# Editing a minibinder against a DUF4258 protein

The target is a DUF4258 domain-containing protein from the Patescibacteria group.

Target sequence: MKSFKYPKNSQDIVWTKNAKEKMRFYNLSESRLKKILFNPERKEKGIALGTIAVMQTTGSPKHPTEIWLMYQEINNKKKIIAVWRYPGKSPIPFDWGQTPETDLRKAA

Starting minibinder: NLEELKKELEEIEEEIDDVAMKLVDLKLEYFELEKDKSSKKEREKVKKEMNESQPRLNELWKKRKEVLKKIEEEEKKLQ

Co-folded model of the target and the binder:
Amino acid sequence: MKSFKYPKNSQDIVWTKNAKEKMRFYNLSESRLKKILFNPERKEKGIALGTIAVMQTTGSPKHPTEIWLMYQEINNKKKIIAVWRYPGKSPIPFDWGQTPETDLRKAA
Amino acid sequence: NLEELKKELEEIEEEIDDVAMKLVDLKLEYFELEKDKSSKKEREKVKKEMNESQPRLNELWKKRKEVLKKIEEEEKKLQ
């Protein structure tokens, strides 16, 4: 029987439905994600406006992977919107993107 | 009235979360497809879906701001 322990919201952290589902999908524990959240290796702009993406590297030196969270700061809490694994090493900066109205790259 | 506005906010925030996670998934799919030149048609389909989803996210943020303003006004009436 496969048992997955879903996180509970706390005074500091809110876990969205989608974040919890992705934690189960990627088999990522609350403890592991908290380590990333509070001690990120990288901190970048998230794909959604007003969000922050953080990560840590995992896996082996030959087959590295990354674990990412995207969160929003609301009322002194971190709302975890998205969680994923990235196979290999992502570019630096990864540029998860922002809204279209802030995208000036289309000028060319 | 206040309760209805808070329910509307909750629904808007849930949809924001859904669209944001969808965009993350699409971007991951796009990057994986980029590793394979034969995937051009699939990459363009994913890119089109990202482009269609981004305006919805922007619209939802605007709606969220409007509902928050209405909630603030209603809470002021209770003072």

All structures here, and every gain, loss or tie in binding, are computed rather than measured.

## The polar side of helix 1

Variant D17A/K47M/N51Y is predicted to lower affinity relative to the starting design, which remains the parent. Binder Asp17 lies against the target's Thr16, makes a backbone hydrogen bond to its Asn18 and pairs with its Lys79. Alanine keeps only a contact with Asn18. On binder helix 2, Met47 stays clear of the target and Tyr51 just grazes it, so the lost polar contacts are the likeliest cause.

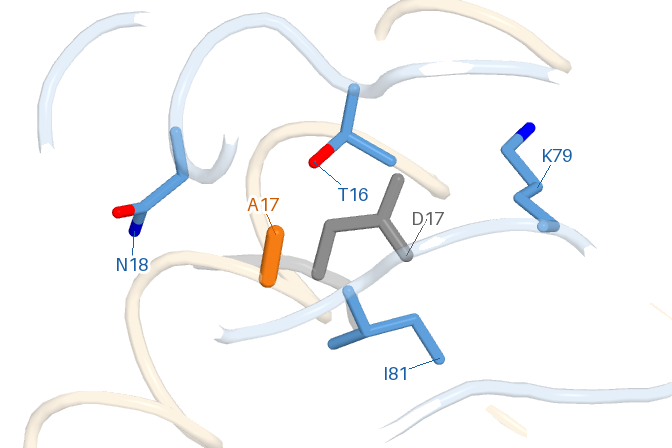
D17A beside target Thr16, Asn18, Lys79 and Ile81, with the old side chain gray, the new one orange and target residues blue. Throughout, dashed lines are the polar contacts of just the one model drawn; a bond that most other predictions lack is treated as absent in the text.

With D25W/E32L/R64Y installed, the binder is expected to be inferior to the parent. Binder Asp25 forms a salt bridge with target Lys22, whereas tryptophan rests against that lysine and target Tyr26. The other edited positions remain marginal. A bulky ring may suit this polar site poorly, though its effect is not isolated.

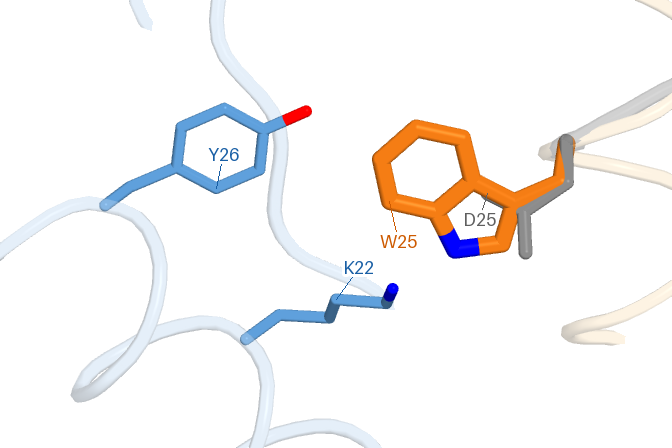
D25W with target Lys22 and Tyr26.

## The central patch and helix 2

Placed in the parent, E13A/A20F/N58R seems inconsequential for predicted binding and is not kept. Binder Ala20 only skims the target, while phenylalanine reaches target Ile47, Ala48, Thr51 and Ile81. Binder Arg58 meets target Glu101, and position 13 stays peripheral. However, binder Lys27, Leu57 and Trp61 lose packing contacts, which may cancel the gains.

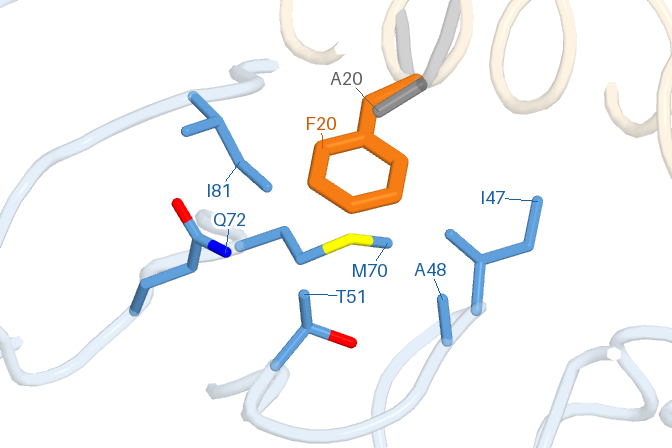
A20F among target Ile47, Ala48, Thr51, Met70, Gln72 and Ile81.

Variant N51Y/L57D is predicted to enhance affinity and becomes the parent. Binder Asn51 has no lasting contact, but tyrosine lies against Leu104 in the target's C-terminal tail. Binder position 57 gives up its contact with target Ala48, and the binder settles differently. The aromatic contact may help, but N51Y also appears in the first, lower-ranked design, so Asp57 or the new placement could matter as much.

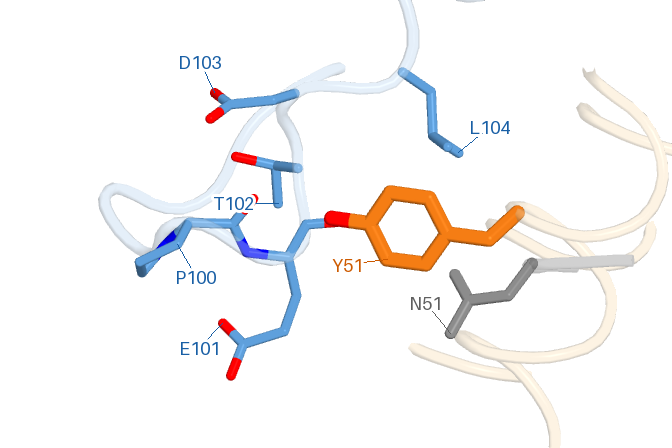
N51Y beside the target segment from Pro100 to Leu104.

With D18K/Q54E installed, the binder is expected to be far inferior to the new parent. Binder Asp18 hydrogen-bonds to target Asn18, while lysine finds no partner. Binder position 54 loosens its hold on target Leu104. The salt bridge between binder Glu14 and target Lys17 also disappears, although binder Lys27 gains one with target Asp95. A positive charge near the target's lysines may be unwelcome.

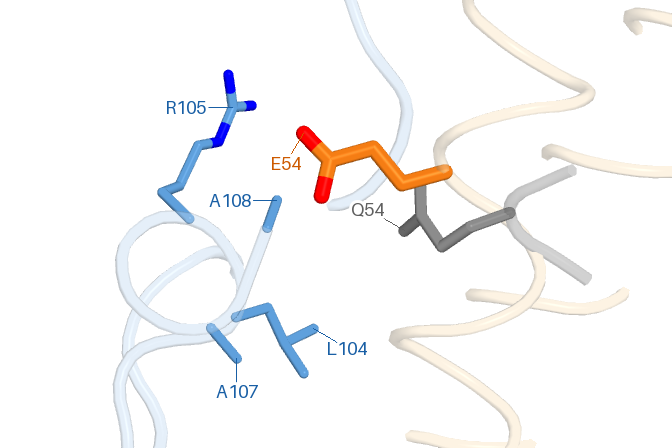
Q54E near target Leu104, Arg105, Ala107 and Ala108.

## The aromatic face and its surroundings

In the parent, L28V/F31P/W61Y appears strongly unfavorable to predicted binding. Binder Phe31 nestles among target Tyr86, Pro91 and Phe94, and proline loses all of them. Binder Val28 still reaches target Trp84, while Tyr61 keeps target Leu49 but loses Gln72. The binding position changes too. Proline lacks the amide hydrogen that a helix needs, so distortion of helix 1 is a plausible cause.

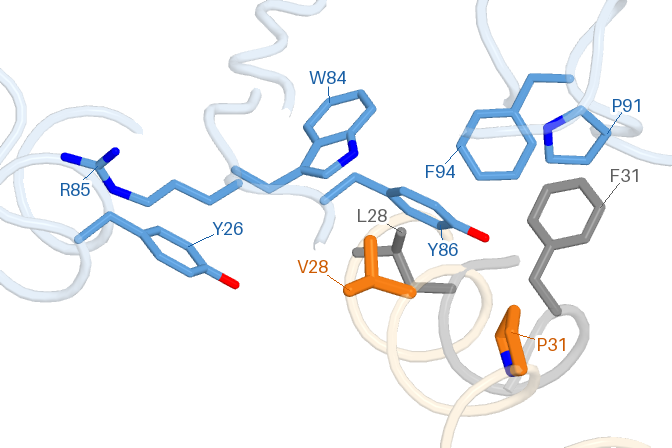
L28V and F31P with target Tyr26, Trp84, Arg85, Tyr86, Pro91 and Phe94.

Variant A20L/Q54L is predicted to preserve affinity, and the parent stays. Binder Leu20 makes firmer contact with target Ile81 than alanine does, and binder Leu54 adds target Ala107 to the existing Leu104 contact. Binder Asp17 and Leu28 also pick up packing. As with Phe20, extra hydrophobic bulk brings no evident net benefit.

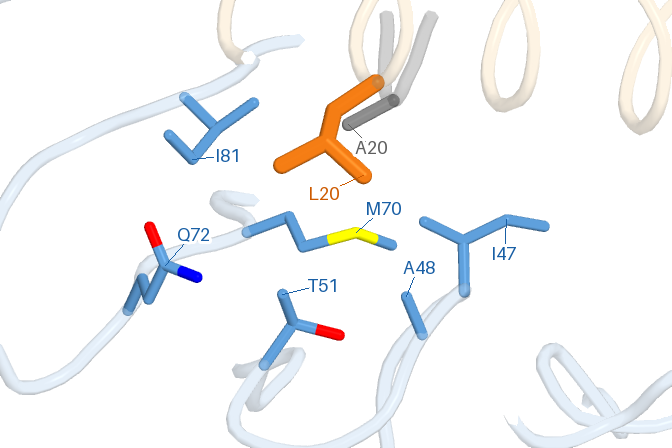
A20L among target Ile47, Ala48, Thr51, Met70, Gln72 and Ile81.

With D25A/F31Q installed, the binder is expected to be equivalent to the parent, which is retained. Binder Ala25 loses the salt bridge with target Lys22, and Gln31 keeps only Tyr86 of the target's aromatic cluster. Binder Lys27 loses a backbone hydrogen bond with target Asp95, while Tyr30 gains target Trp96, perhaps compensating. The tie suggests that the earlier setbacks involving Trp25 and Pro31 reflect more than lost contacts.

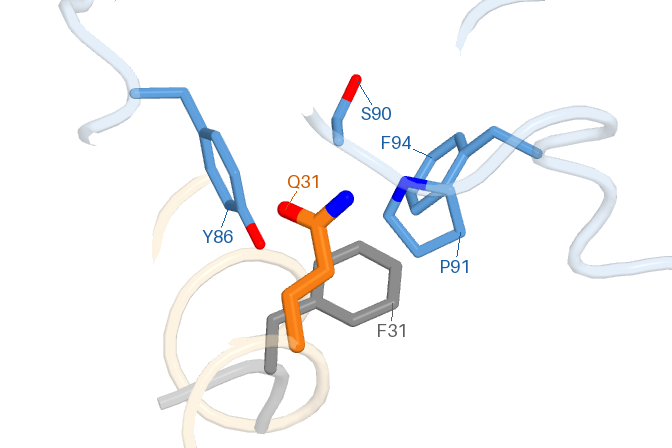
F31Q with target Tyr86, Ser90, Pro91 and Phe94.

## Contacts near the target's Asn18

Added to the parent, D18V/R64K seems unfavorable to predicted binding. Valine cannot replace the side-chain hydrogen bond from binder Asp18 to target Asn18, and binder Lys64 remains at the fringe. Binder Asp57 gains a hydrogen bond to the backbone of target Leu49, but binder Glu14 again parts from target Lys17. Weakening of this polar patch may explain the decline.

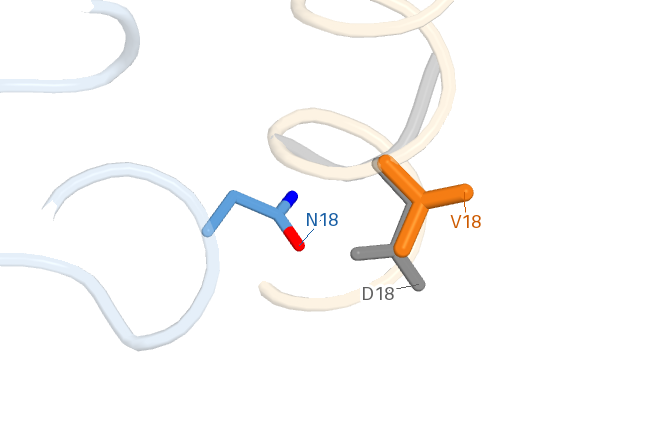
D18V beside target Asn18.

Variant D18S/M50W is predicted to lower affinity. Binder Ser18, though polar, only brushes target Asn18. Binder Trp50 keeps methionine's contact with target Ile47 and trades Leu104 for Trp96. Neighboring contacts reshuffle, with binder Leu23 leaving target Ile47 and the Glu14 salt bridge breaking once more. Every replacement of Asp18 accompanies a decline, suggesting that its charge or shape matters, although none is made alone.

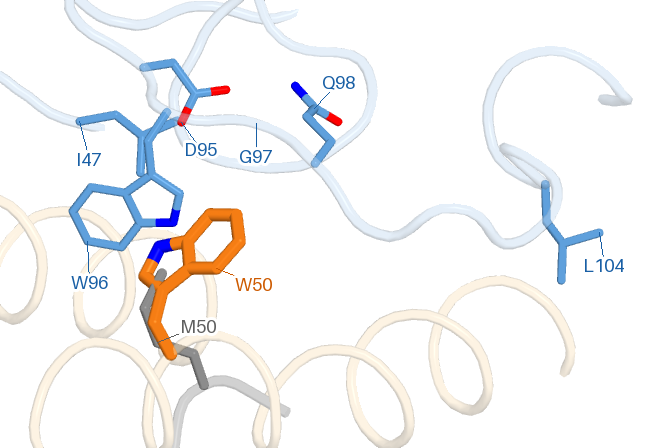
M50W with target Ile47, Asp95, Trp96, Gly97, Gln98 and Leu104.

## The strand surface around the target's Trp84

With V24I/F31Q installed, the binder is expected to be inferior to the parent. Binder Val24 fits against target Met70, Ala82 and Trp84. Isoleucine exchanges Ala82 for Ile47, and binder Gln31 loses target Phe94. The binder repositions, losing polar contacts from its Glu14 and Lys27 while gaining one from Asp57. Because F31Q is tolerated alongside D25A, suspicion falls on the added methyl group at position 24.

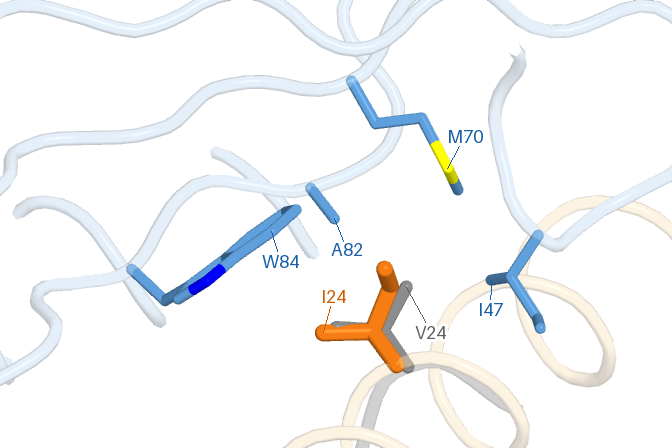
V24I with target Ile47, Met70, Ala82 and Trp84.

In the parent, E14W/V24I appears strongly unfavorable to predicted binding. The complex cannot be modelled with confidence, so the new contacts are unknown. Tryptophan removes the charge that pairs binder Glu14 with target Lys17, and isoleucine may again crowd the space that valine fills. Their contributions cannot be separated.

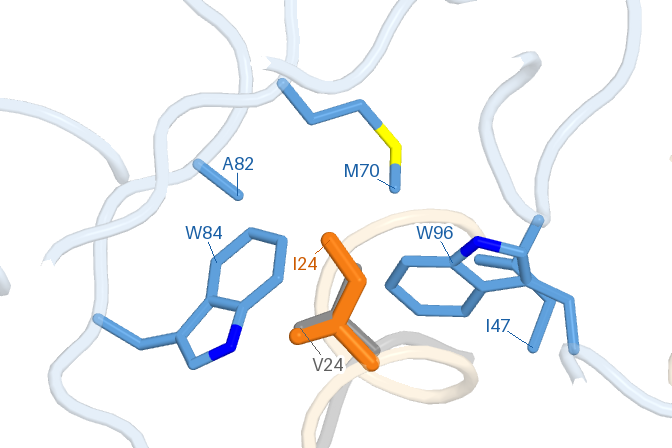
V24I near target Ile47, Met70, Ala82, Trp84 and Trp96.

## The target's Phe94 loop and the flanks of the site

Variant K27Q/K47M is predicted to enhance affinity and becomes the parent. Binder Gln27 keeps lysine's contact with target Ile47 but releases Asp95. Binder position 47 exchanges a salt bridge with target Glu101 for methionine packing against target Phe94. As the complex rearranges, binder Tyr30 and Met50 also meet Phe94, and the Glu14 salt bridge is lost. Uncharged side chains may shelter this ring better, although K47M makes no such contact in the first design and so seems dependent on context.

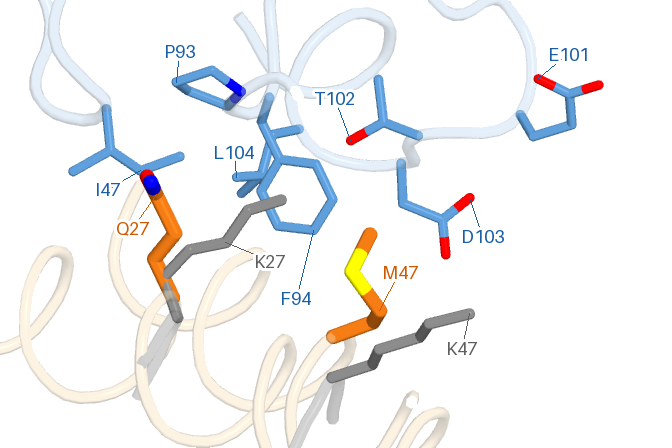
K27Q and K47M with target Ile47, Pro93, Phe94 and Glu101 through Leu104.

With D17A/E44N/K69G installed, the binder is expected to be far inferior to the new parent. Binder Ala17 touches target Ile81 but abandons Thr16, Asn18 and Lys79. Binder Asp25 also loses target Lys22, and new packing elsewhere does not compensate. Binder positions 44 and 69 make no stable target contact, though glycine may weaken helix 2. This second decline with D17A points to a role for the aspartate.

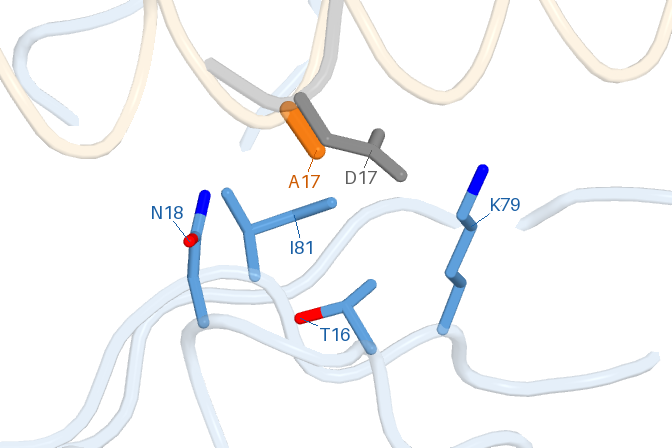
D17A beside target Thr16, Asn18, Lys79 and Ile81.

Placed in the parent, M21A/P55A/W61H seems favorable to predicted binding, and all three edits are carried forward. Binder Met21 spans target Asn18, Lys22 and Ala82, whereas alanine touches only Asn18. Binder position 61 moves from target Gln72 to Leu49. Ala55 makes no contact but removes a proline from helix 2.

In the adjusted complex, binder Asp17 lies against target Lys79, Ala20 meets target Ile81, and Asp57 hydrogen-bonds to the backbone of target Leu49. Binder Asp17 and Asp18 lose their hydrogen bonds to target Asn18, so those bonds appear dispensable here, and binder Tyr30 leaves target Phe94. Smaller side chains and a more regular helix may allow closer seating.

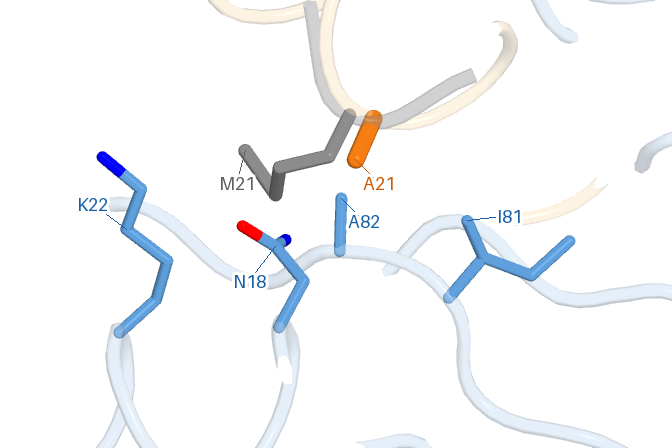
M21A with target Asn18, Lys22, Ile81 and Ala82.

Variant Q27V/D57G is predicted to preserve affinity and is not adopted. In this parent, binder Gln27 contacts target Ile47 and Phe94 and hydrogen-bonds to Trp96. Valine keeps only the packing, and binder Gly57 drops the bond to target Leu49. The binder moves, losing its Ala20 contact while its Leu23, Val24 and Phe31 gain nonpolar ones. These may offset the missing hydrogen bonds.

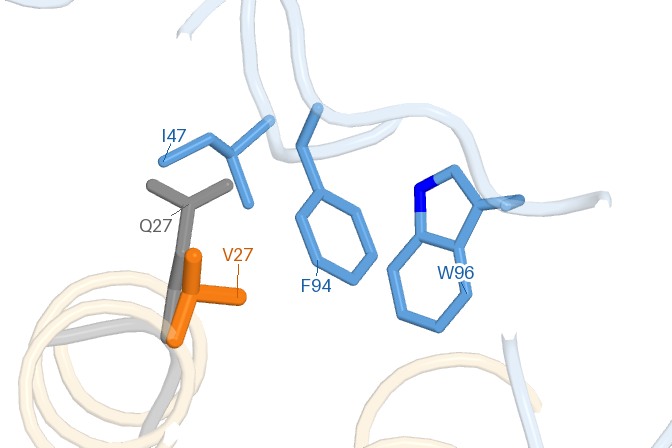
Q27V with target Ile47, Phe94 and Trp96.

## What the predictions favor

The best design overall carries M21A/K27Q/K47M/N51Y/P55A/L57D/W61H. Its predicted binding is far better than that of the start, and its interface is modelled with confidence.

Final minibinder: NLEELKKELEEIEEEIDDVAAKLVDLQLEYFELEKDKSSKKEREKVMKEMYESQARDNELHKKRKEVLKKIEEEEKKLQ

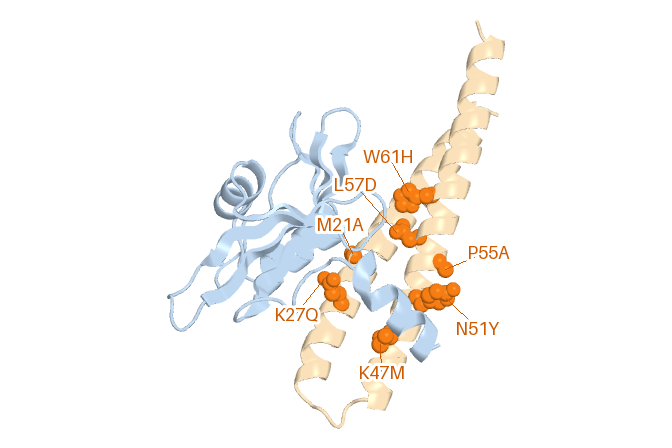
The final complex, with the target pale blue, the binder pale orange and side chains that differ from the start shown as orange spheres.

The predictions favor a binder whose helix 1 carries most of the interface. At its polar end, Asp17 pairs with target Lys79, and Asp18 is worth retaining even without a lasting hydrogen bond. Asp25 pairs with target Lys22 but appears replaceable by alanine. The center suits compact side chains: alanine at 20 and 21, and valine at 24 against target Met70, Ala82 and Trp84. Binder Leu23 covers target Ile47 and Ala48, and Leu28 covers Trp84. Phe31 meets target Tyr86, Pro91 and Phe94, though glutamine can be tolerated there. Position 27 suits an uncharged residue beside target Ile47 and Phe94.

Helix 2 supports this face with Met50 against target Trp96, and His61 and the apparently optional Asp57 at target Leu49. Met47 and Tyr51 arrive in improved designs but hold no steady contact in the final model.

The predictions argue against replacing Asp17 or Asp18, enlarging Val24, introducing proline into a helix, or placing tryptophan at 14 or 25. Because every design combines edits, these preferences remain inferences.